# A three-helix minibinder against a Planctomycetota thioredoxin-dependent peroxiredoxin

The surface this binder covers is made mostly of loops, with short stretches of helix between them. It offers two tryptophans, a greasy run rich in proline, and several basic side chains that an acidic partner could pair with. It belongs to a thioredoxin-dependent peroxiredoxin from Planctomycetota, and the sequence shown may be one domain of the protein. Peroxiredoxins are enzymes that break down peroxides using a reactive cysteine. The structures and binding effects described here are all computed; none has been measured in a laboratory.

Target sequence: MTIAIGTAAPDFTLKTQDDQEWKLSAQRGKNVVLMWYPLDWSPTCEKELCRISAEPVLPAKDTVAVGISRDSTWSHKAFKSARGIKYDLLADPMLAVTKQFGMEHPKVPFISQRATVIVDKQGVVRFVQIQEKTPEARDWAAVSDALAKLG

Starting binder, 67 residues: DELREELLRAMRRQERLMRKHSEDLSPEEQEKLFKNHYNEEKELLEAIGDNREALAEFIELFEGDDQ

Here is the predicted structure of the unmutated complex.
Amino acid sequence: MTIAIGTAAPDFTLKTQDDQEWKLSAQRGKNVVLMWYPLDWSPTCEKELCRISAEPVLPAKDTVAVGISRDSTWSHKAFKSARGIKYDLLADPMLAVTKQFGMEHPKVPFISQRATVIVDKQGVVRFVQIQEKTPEARDWAAVSDALAKLG
Amino acid sequence: DELREELLRAMRRQERLMRKHSEDLSPEEQEKLFKNHYNEEKELLEAIGDNREALAEFIELFEGDDQ
């Protein structure tokens, strides 16, 4: 069941690629872009995550973006380094947080679908986008527009 | 069958990239990385089984891979 716009985002804590705790509620005061992707080392995931790092997709002050996948912190560390990814990658190996937001892949077990959620500075869900086809890239223009409207 | 073999080829390509690019990890971290990968691979293959729709969807993660 996909998270609804206008609701409080469930709080969670996950580990970054550097084995540091990252907690959603600690980000209050910032707009948070949660970017689920299916797997490290997939060409489509790789291409998109590199693009986000290279473009001014996170230019706004008071904005934080993180990627989320089931992959281990060790895989995330290697993947982030190898591909020059500039934002943290959060490990959700049991898919617990992925399930809370309704971002499990509808057909492939044990991975997430490609999805984007924006949580505003007060912790409220303001944007939800799901890529229905596995290789489909995010509509970055829509994400950027939603961020701009939040200020 | 053909889809299952294609999935296995995709997973081997993924592992190859992990091995090539794990140089930033300590030897202990590398050991944990590959032990975890093996367990995840086994669990995924068992869960997918002969589900052709799941096999096809997983393989699509690697479409456009020229490597």

In the starting model, the binder's helix 1 lies over the target's Trp41. Helix 2 runs from Trp74 and Lys77 past Arg70 to Pro109 and Phe110. Helix 3 spans Lys107, Thr134, Leu39 and Pro43. Each variant below is built on the running best at that point and compared with it.

1. The first variant makes three changes: Leu25Asn, Glu43Val and Glu57Gln. Leu25, in the loop after helix 1, rests on the target's Trp74 and Lys77. Glu43, on helix 2, touches Phe110. Glu57, on helix 3, contacts His105, forms a salt bridge with Lys107 and hydrogen-bonds to Thr134. Under this variant, interaction with the target is predicted to be disfavoured, and the starting design stays the running best. Asn25 finds no lasting partner, Val43 keeps Phe110, and Gln57 keeps Lys107 and Thr134 without the salt bridge. The lost greasy contact and the lost charge pair may both contribute, but the changes are not separated.

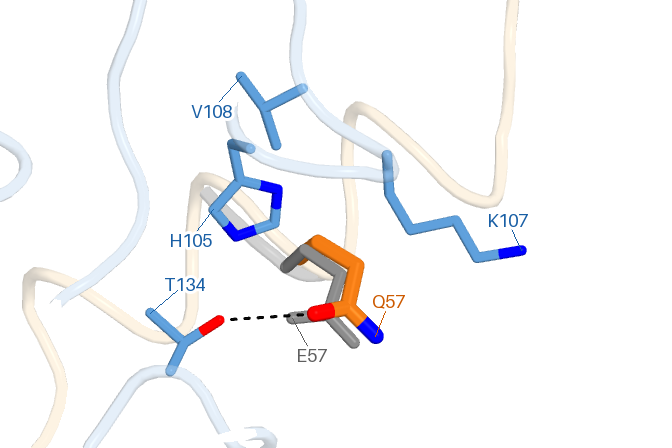
Close-up of Glu57Gln, with the old side chain in gray, the new one in orange and the target's His105, Lys107, Val108 and Thr134 in blue. In every panel, a dashed line is a polar contact in that particular model; the text goes by what most predictions agree on, which may be fewer bonds.

2. Leu44Met changes a helix 2 residue that sits against the target's Pro109. Record for Leu44Met. Predicted outcome: no change in affinity. The running best stays. Met44 keeps Pro109 and adds Phe110, while Leu25 loses its contact with Trp74. One greasy side chain replaces another here, which probably explains the small effect.

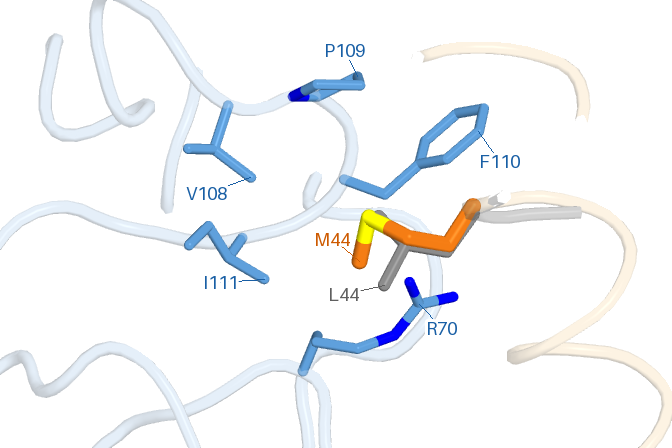
Close-up of Leu44Met beside the target's Arg70, Val108, Pro109, Phe110 and Ile111.

3. The next variant combines Leu25Phe, Lys32Glu and Glu43Asp. Leu25 touches the target's Trp74 and Lys77, Lys32 on helix 2 lies on Trp74, and Glu43 meets Phe110. The binder bearing these changes is predicted to stick to the target about as well as the running best, which is kept. Phe25 holds both of its contacts and adds Ala78, while Glu32 and Asp43 keep theirs. The preserved contacts fit a neutral result, although opposing effects within the trio could be hidden.

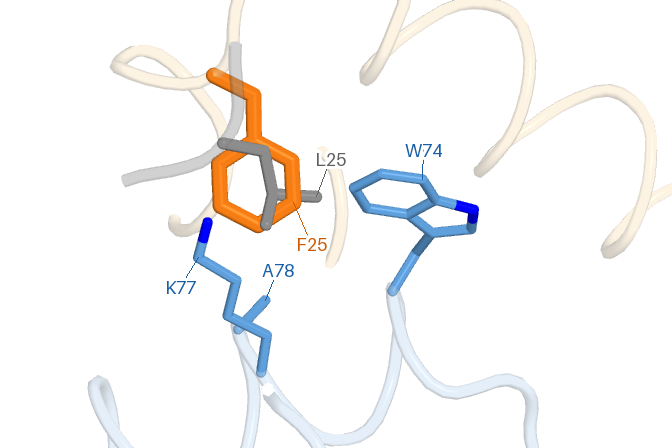
Close-up of Leu25Phe beside the target's Trp74, Lys77 and Ala78.

4. Ala47Asn alters a small residue near the end of helix 2 that rests on the target's Pro109 and Phe110. Scored computationally, the Ala47Asn variant gets the verdict inconsequential, and the running best is unchanged. Asn47 touches the same two residues. The retained contacts suggest that this spot can accept a modest polar side chain.

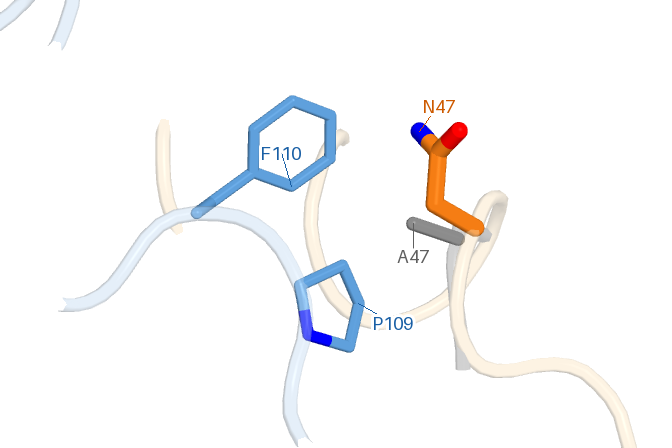
Close-up of Ala47Asn beside the target's Pro109 and Phe110.

5. Leu61His replaces a helix 3 leucine that nestles against the target's Pro38, Leu39 and Thr134, and whose backbone hydrogen-bonds to Ser42. Under the Leu61His variant, interaction with the target is predicted to be disfavoured, so the change is dropped. The model does not place His61 with confidence, so its new contacts cannot be read. A likely reason is that a polar ring suits this largely greasy pocket less well than leucine.

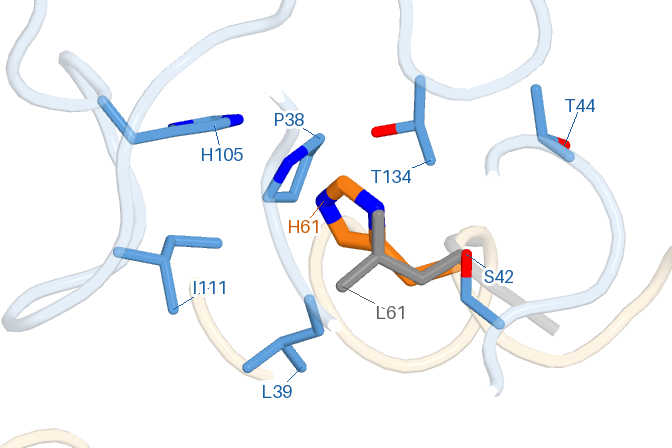
Close-up of Leu61His beside the target's Pro38, Leu39, Ser42, Thr44, His105, Ile111 and Thr134.

6. Glu40Gln acts in the middle of helix 2. Glu40 forms a salt bridge with the target's Arg70 but also sits close to Asp71, which carries the same negative charge. Record for Glu40Gln. Predicted outcome: gain of affinity. It becomes the running best. Gln40 stays on Arg70 and its side chain hydrogen-bonds to that residue's backbone, while the binder's Glu43 picks up a salt bridge with Arg70. Leu25 loses Trp74. Removing the repulsion from Asp71 is a plausible source of the gain.

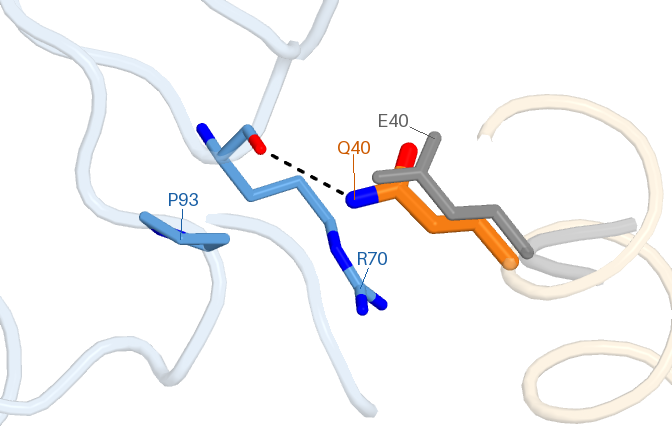
Close-up of Glu40Gln beside the target's Arg70 and Pro93.

7. Glu57Asp shortens the acidic helix 3 side chain that pairs with the target's Lys107 and hydrogen-bonds to Thr134. The binder bearing Glu57Asp is predicted to stick to the target about as well as the running best, which stays. Asp57 touches His105 and Lys107 but forms neither the salt bridge nor the hydrogen bond. Elsewhere, Glu60 gains Pro135, while Asn36 loses Trp74 and Glu53 loses Lys107. These contacts do not explain why the losses cost so little; the negative charge near Lys107 may still help.

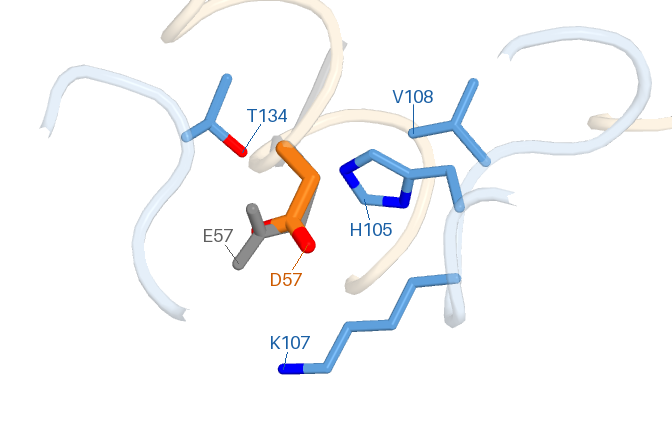
Close-up of Glu57Asp beside the target's His105, Lys107, Val108 and Thr134.

8. Ala54Leu enlarges a helix 3 residue that only grazes the target's Lys107, Val108 and Pro109. Scored computationally, the Ala54Leu variant gets the verdict strongly detrimental, a large predicted loss, and it is not carried forward. Leu54 does settle on Lys107, but Ile48 loses Pro109, Glu53 loses Lys107 and Glu60 loses Thr134. The added bulk probably disturbs its neighbours more than its own contact repays.

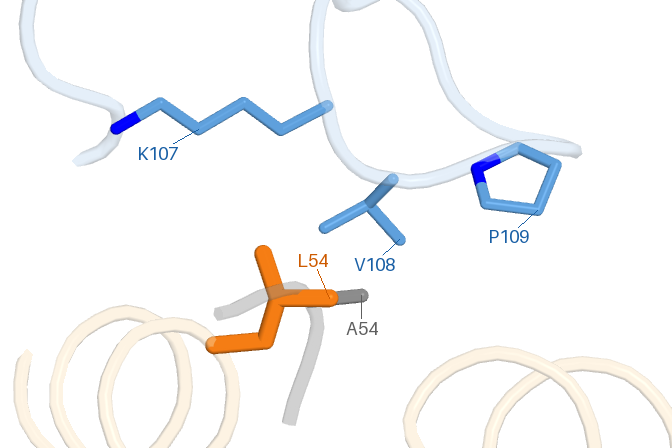
Close-up of Ala54Leu beside the target's Lys107, Val108 and Pro109.

9. Ala47Gly returns to the end of helix 2, where Ala47 rests on the target's Pro109 and Phe110. Under the Ala47Gly variant, interaction with the target is predicted to be favoured, and the change joins the running best. Gly47 only brushes those two residues, while the neighbouring Ile48 gains Val108. The contacts do not fully explain the gain, since the larger Asn47 was neutral; the smaller residue may simply let Ile48 sit better.

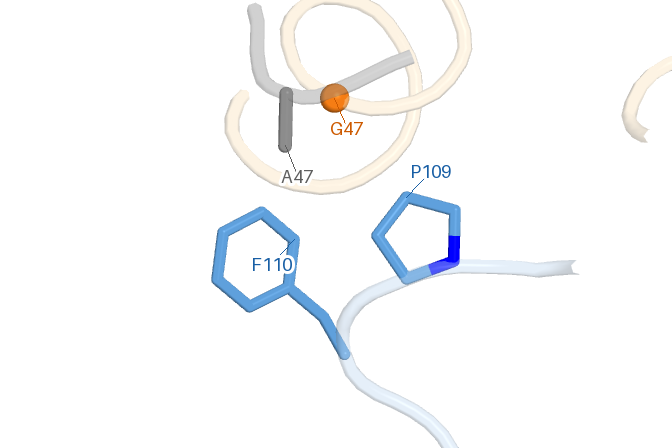
Close-up of Ala47Gly beside the target's Pro109 and Phe110.

10. Ile48Phe puts an aromatic ring in place of the isoleucine that sits on the target's Val108 and Pro109. Record for Ile48Phe. Predicted outcome: loss of affinity. The running best stays. Phe48 touches the same two residues, and Asp65 even gains Pro43, so the contacts do not account for the result. The larger ring may fit less comfortably in this space.

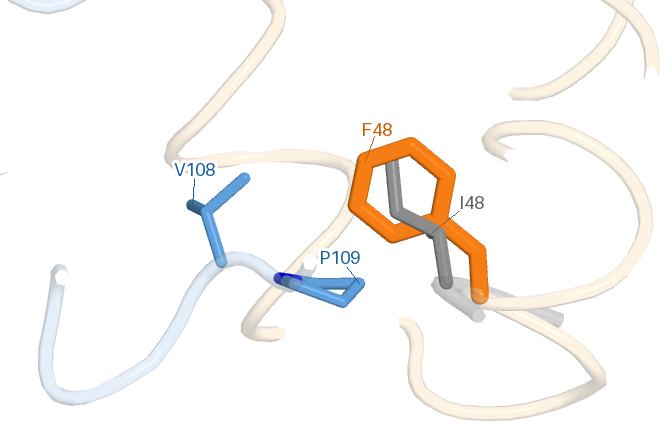
Close-up of Ile48Phe beside the target's Val108 and Pro109.

11. This variant combines His21Asn, Asp24Ala and Phe58Tyr. His21, on helix 1, lies against the target's Trp41 and Ala82. Asp24, in the following loop, has no lasting contact in the running best, and Phe58, on helix 3, rests on Leu39. The binder bearing all three is predicted to stick to the target better than the running best, and replaces it. Asn21 keeps its contacts and adds a hydrogen bond to Arg83, Ala24 skims Lys77 and Ser81, and Tyr58 stays on Leu39. Leu25 also gains Ala78. The new hydrogen bond is a likely contributor, but the changes are not tested apart.

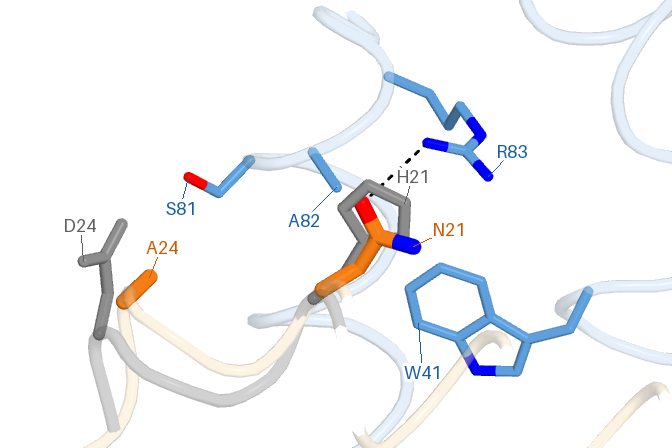
Close-up of His21Asn and Asp24Ala beside the target's Trp41, Ser81, Ala82 and Arg83.

12. Glu63Lys reverses a charge in the loop after helix 3, where Glu63 has no lasting contact with the target. Scored computationally, the Glu63Lys variant gets the verdict inconsequential, and the running best is kept. Lys63 merely grazes the target's Pro43 and Thr44. With so little contact before or after, the charge probably has little to act on.

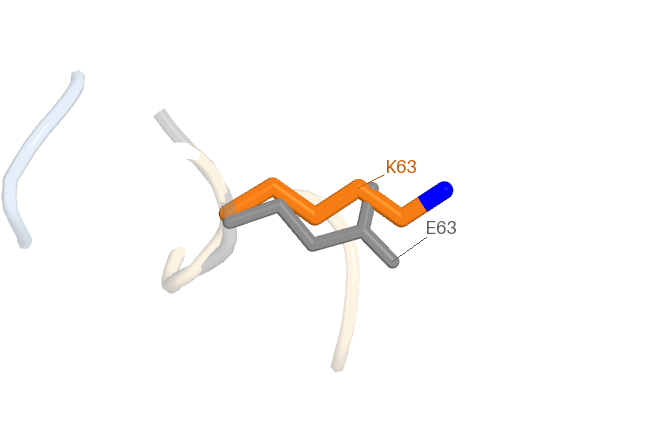
Close-up of Glu63Lys, with no target residue near enough to be drawn.

13. Glu29Ala trims a helix 2 side chain that lies on the target's Trp74 and forms a salt bridge with Lys77. Under the Glu29Ala variant, interaction with the target is predicted to be disfavoured, and the change is dropped. Ala29 scarcely reaches Trp74. Asn21 also loses its hydrogen bond to Arg83, and Leu25 loses Trp74 and Ala78. Loss of the charge pair with Lys77 is the most direct explanation.

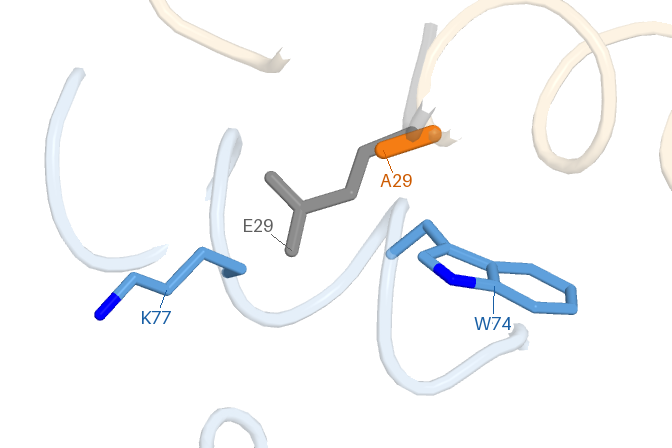
Close-up of Glu29Ala beside the target's Trp74 and Lys77.

14. Lys32Gln removes the positive charge from a helix 2 residue lying on the target's Trp74. Record for Lys32Gln. Predicted outcome: no change in affinity. The running best stays. Gln32 still rests on Trp74, which suggests that contact with the ring matters more here than charge.

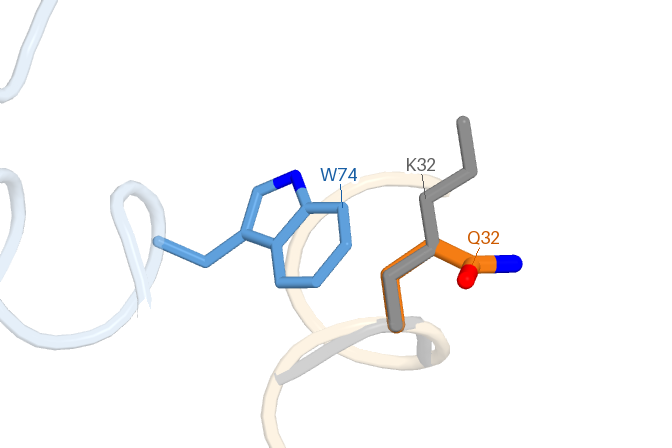
Close-up of Lys32Gln beside the target's Trp74.

15. Leu17Val shortens a greasy helix 1 residue that sits on the target's Trp41. The binder bearing Leu17Val is predicted to stick to the target about as well as the running best, which is kept. Val17 still covers Trp41, so the smaller side chain probably remains greasy enough for the job.

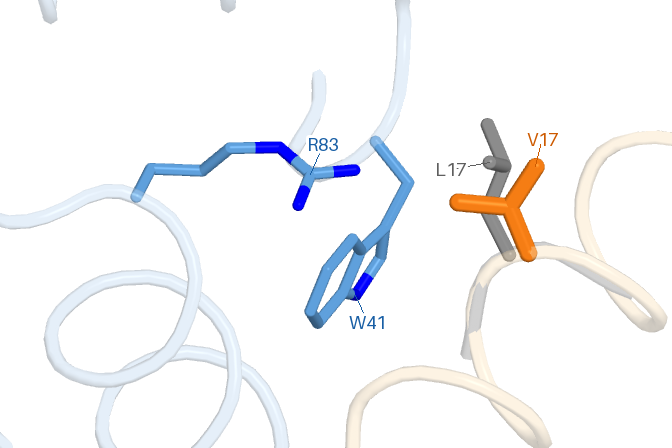
Close-up of Leu17Val beside the target's Trp41 and Arg83.

16. Phe62Glu swaps an aromatic ring at the end of helix 3 for an acid. Phe62 lies against the target's Leu39, Ser42 and Pro43. Scored computationally, the Phe62Glu variant gets the verdict detrimental, and the running best is unchanged. Glu62 only skims Trp41, Ser42 and Pro43. A charged side chain is likely a poor substitute for a ring beside leucine and proline.

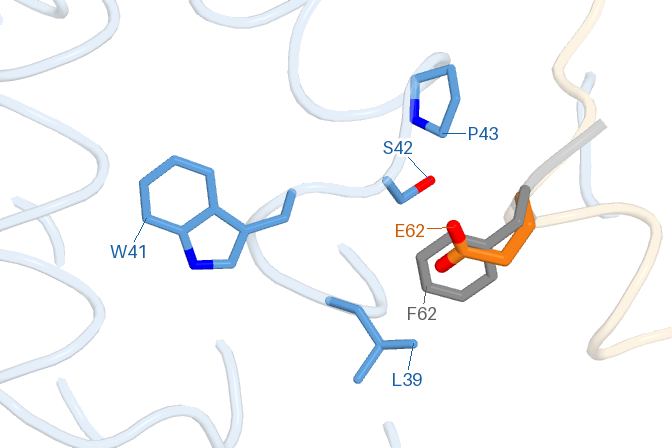
Close-up of Phe62Glu beside the target's Leu39, Trp41, Ser42 and Pro43.

The overall best design carries Glu40Gln, Ala47Gly, His21Asn, Asp24Ala and Phe58Tyr, and its predicted improvement over the start is large.

Final binder: DELREELLRAMRRQERLMRKNSEALSPEEQEKLFKNHYNQEKELLEGIGDNREALAEYIELFEGDDQ

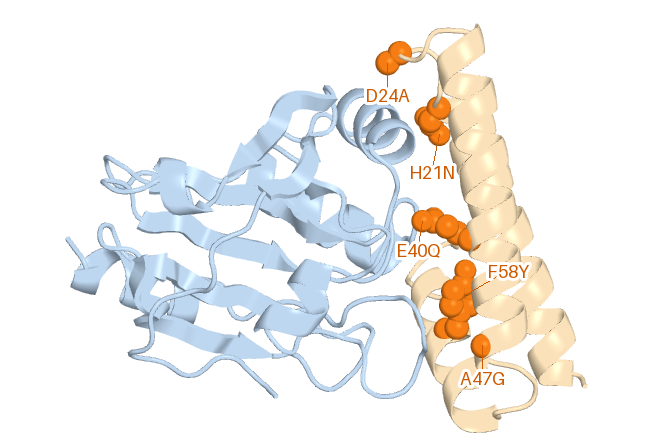
The whole final complex, with the target in pale blue, the binder in pale orange and the side chains that differ from the start as orange spheres.

What this target wants from a binder, as far as the predictions favor anything, is greasy cover at the edges and well-placed polar groups between them. On helix 1, a greasy residue at 17 covers Trp41, and either leucine or valine serves. Asn21 can add a hydrogen bond to Arg83, though its benefit is not separated from its companions'. On helix 3, the predictions favor keeping Leu61 near Pro38 and Thr134, and Phe62 against Leu39 and Pro43; polar or charged replacements there are best avoided.

Among the charged positions, Glu29 is worth keeping for Lys77. At 40, near both Arg70 and Asp71, neutral glutamine is favored over glutamate. An acid at 57 suits Lys107, and aspartate is tolerated; glutamine appears only in a losing combination, so its own effect is open. The same doubt covers Asn25 and Val43, while Phe25 and Asp43 appear in a neutral one.

Size matters near Lys107, Val108 and Pro109. The predictions favor glycine at 47, isoleucine over phenylalanine at 48, and a small residue at 54, where leucine is expected to cost a great deal. Positions 32, 44 and 63 are more forgiving, and leave room for changes made for other reasons.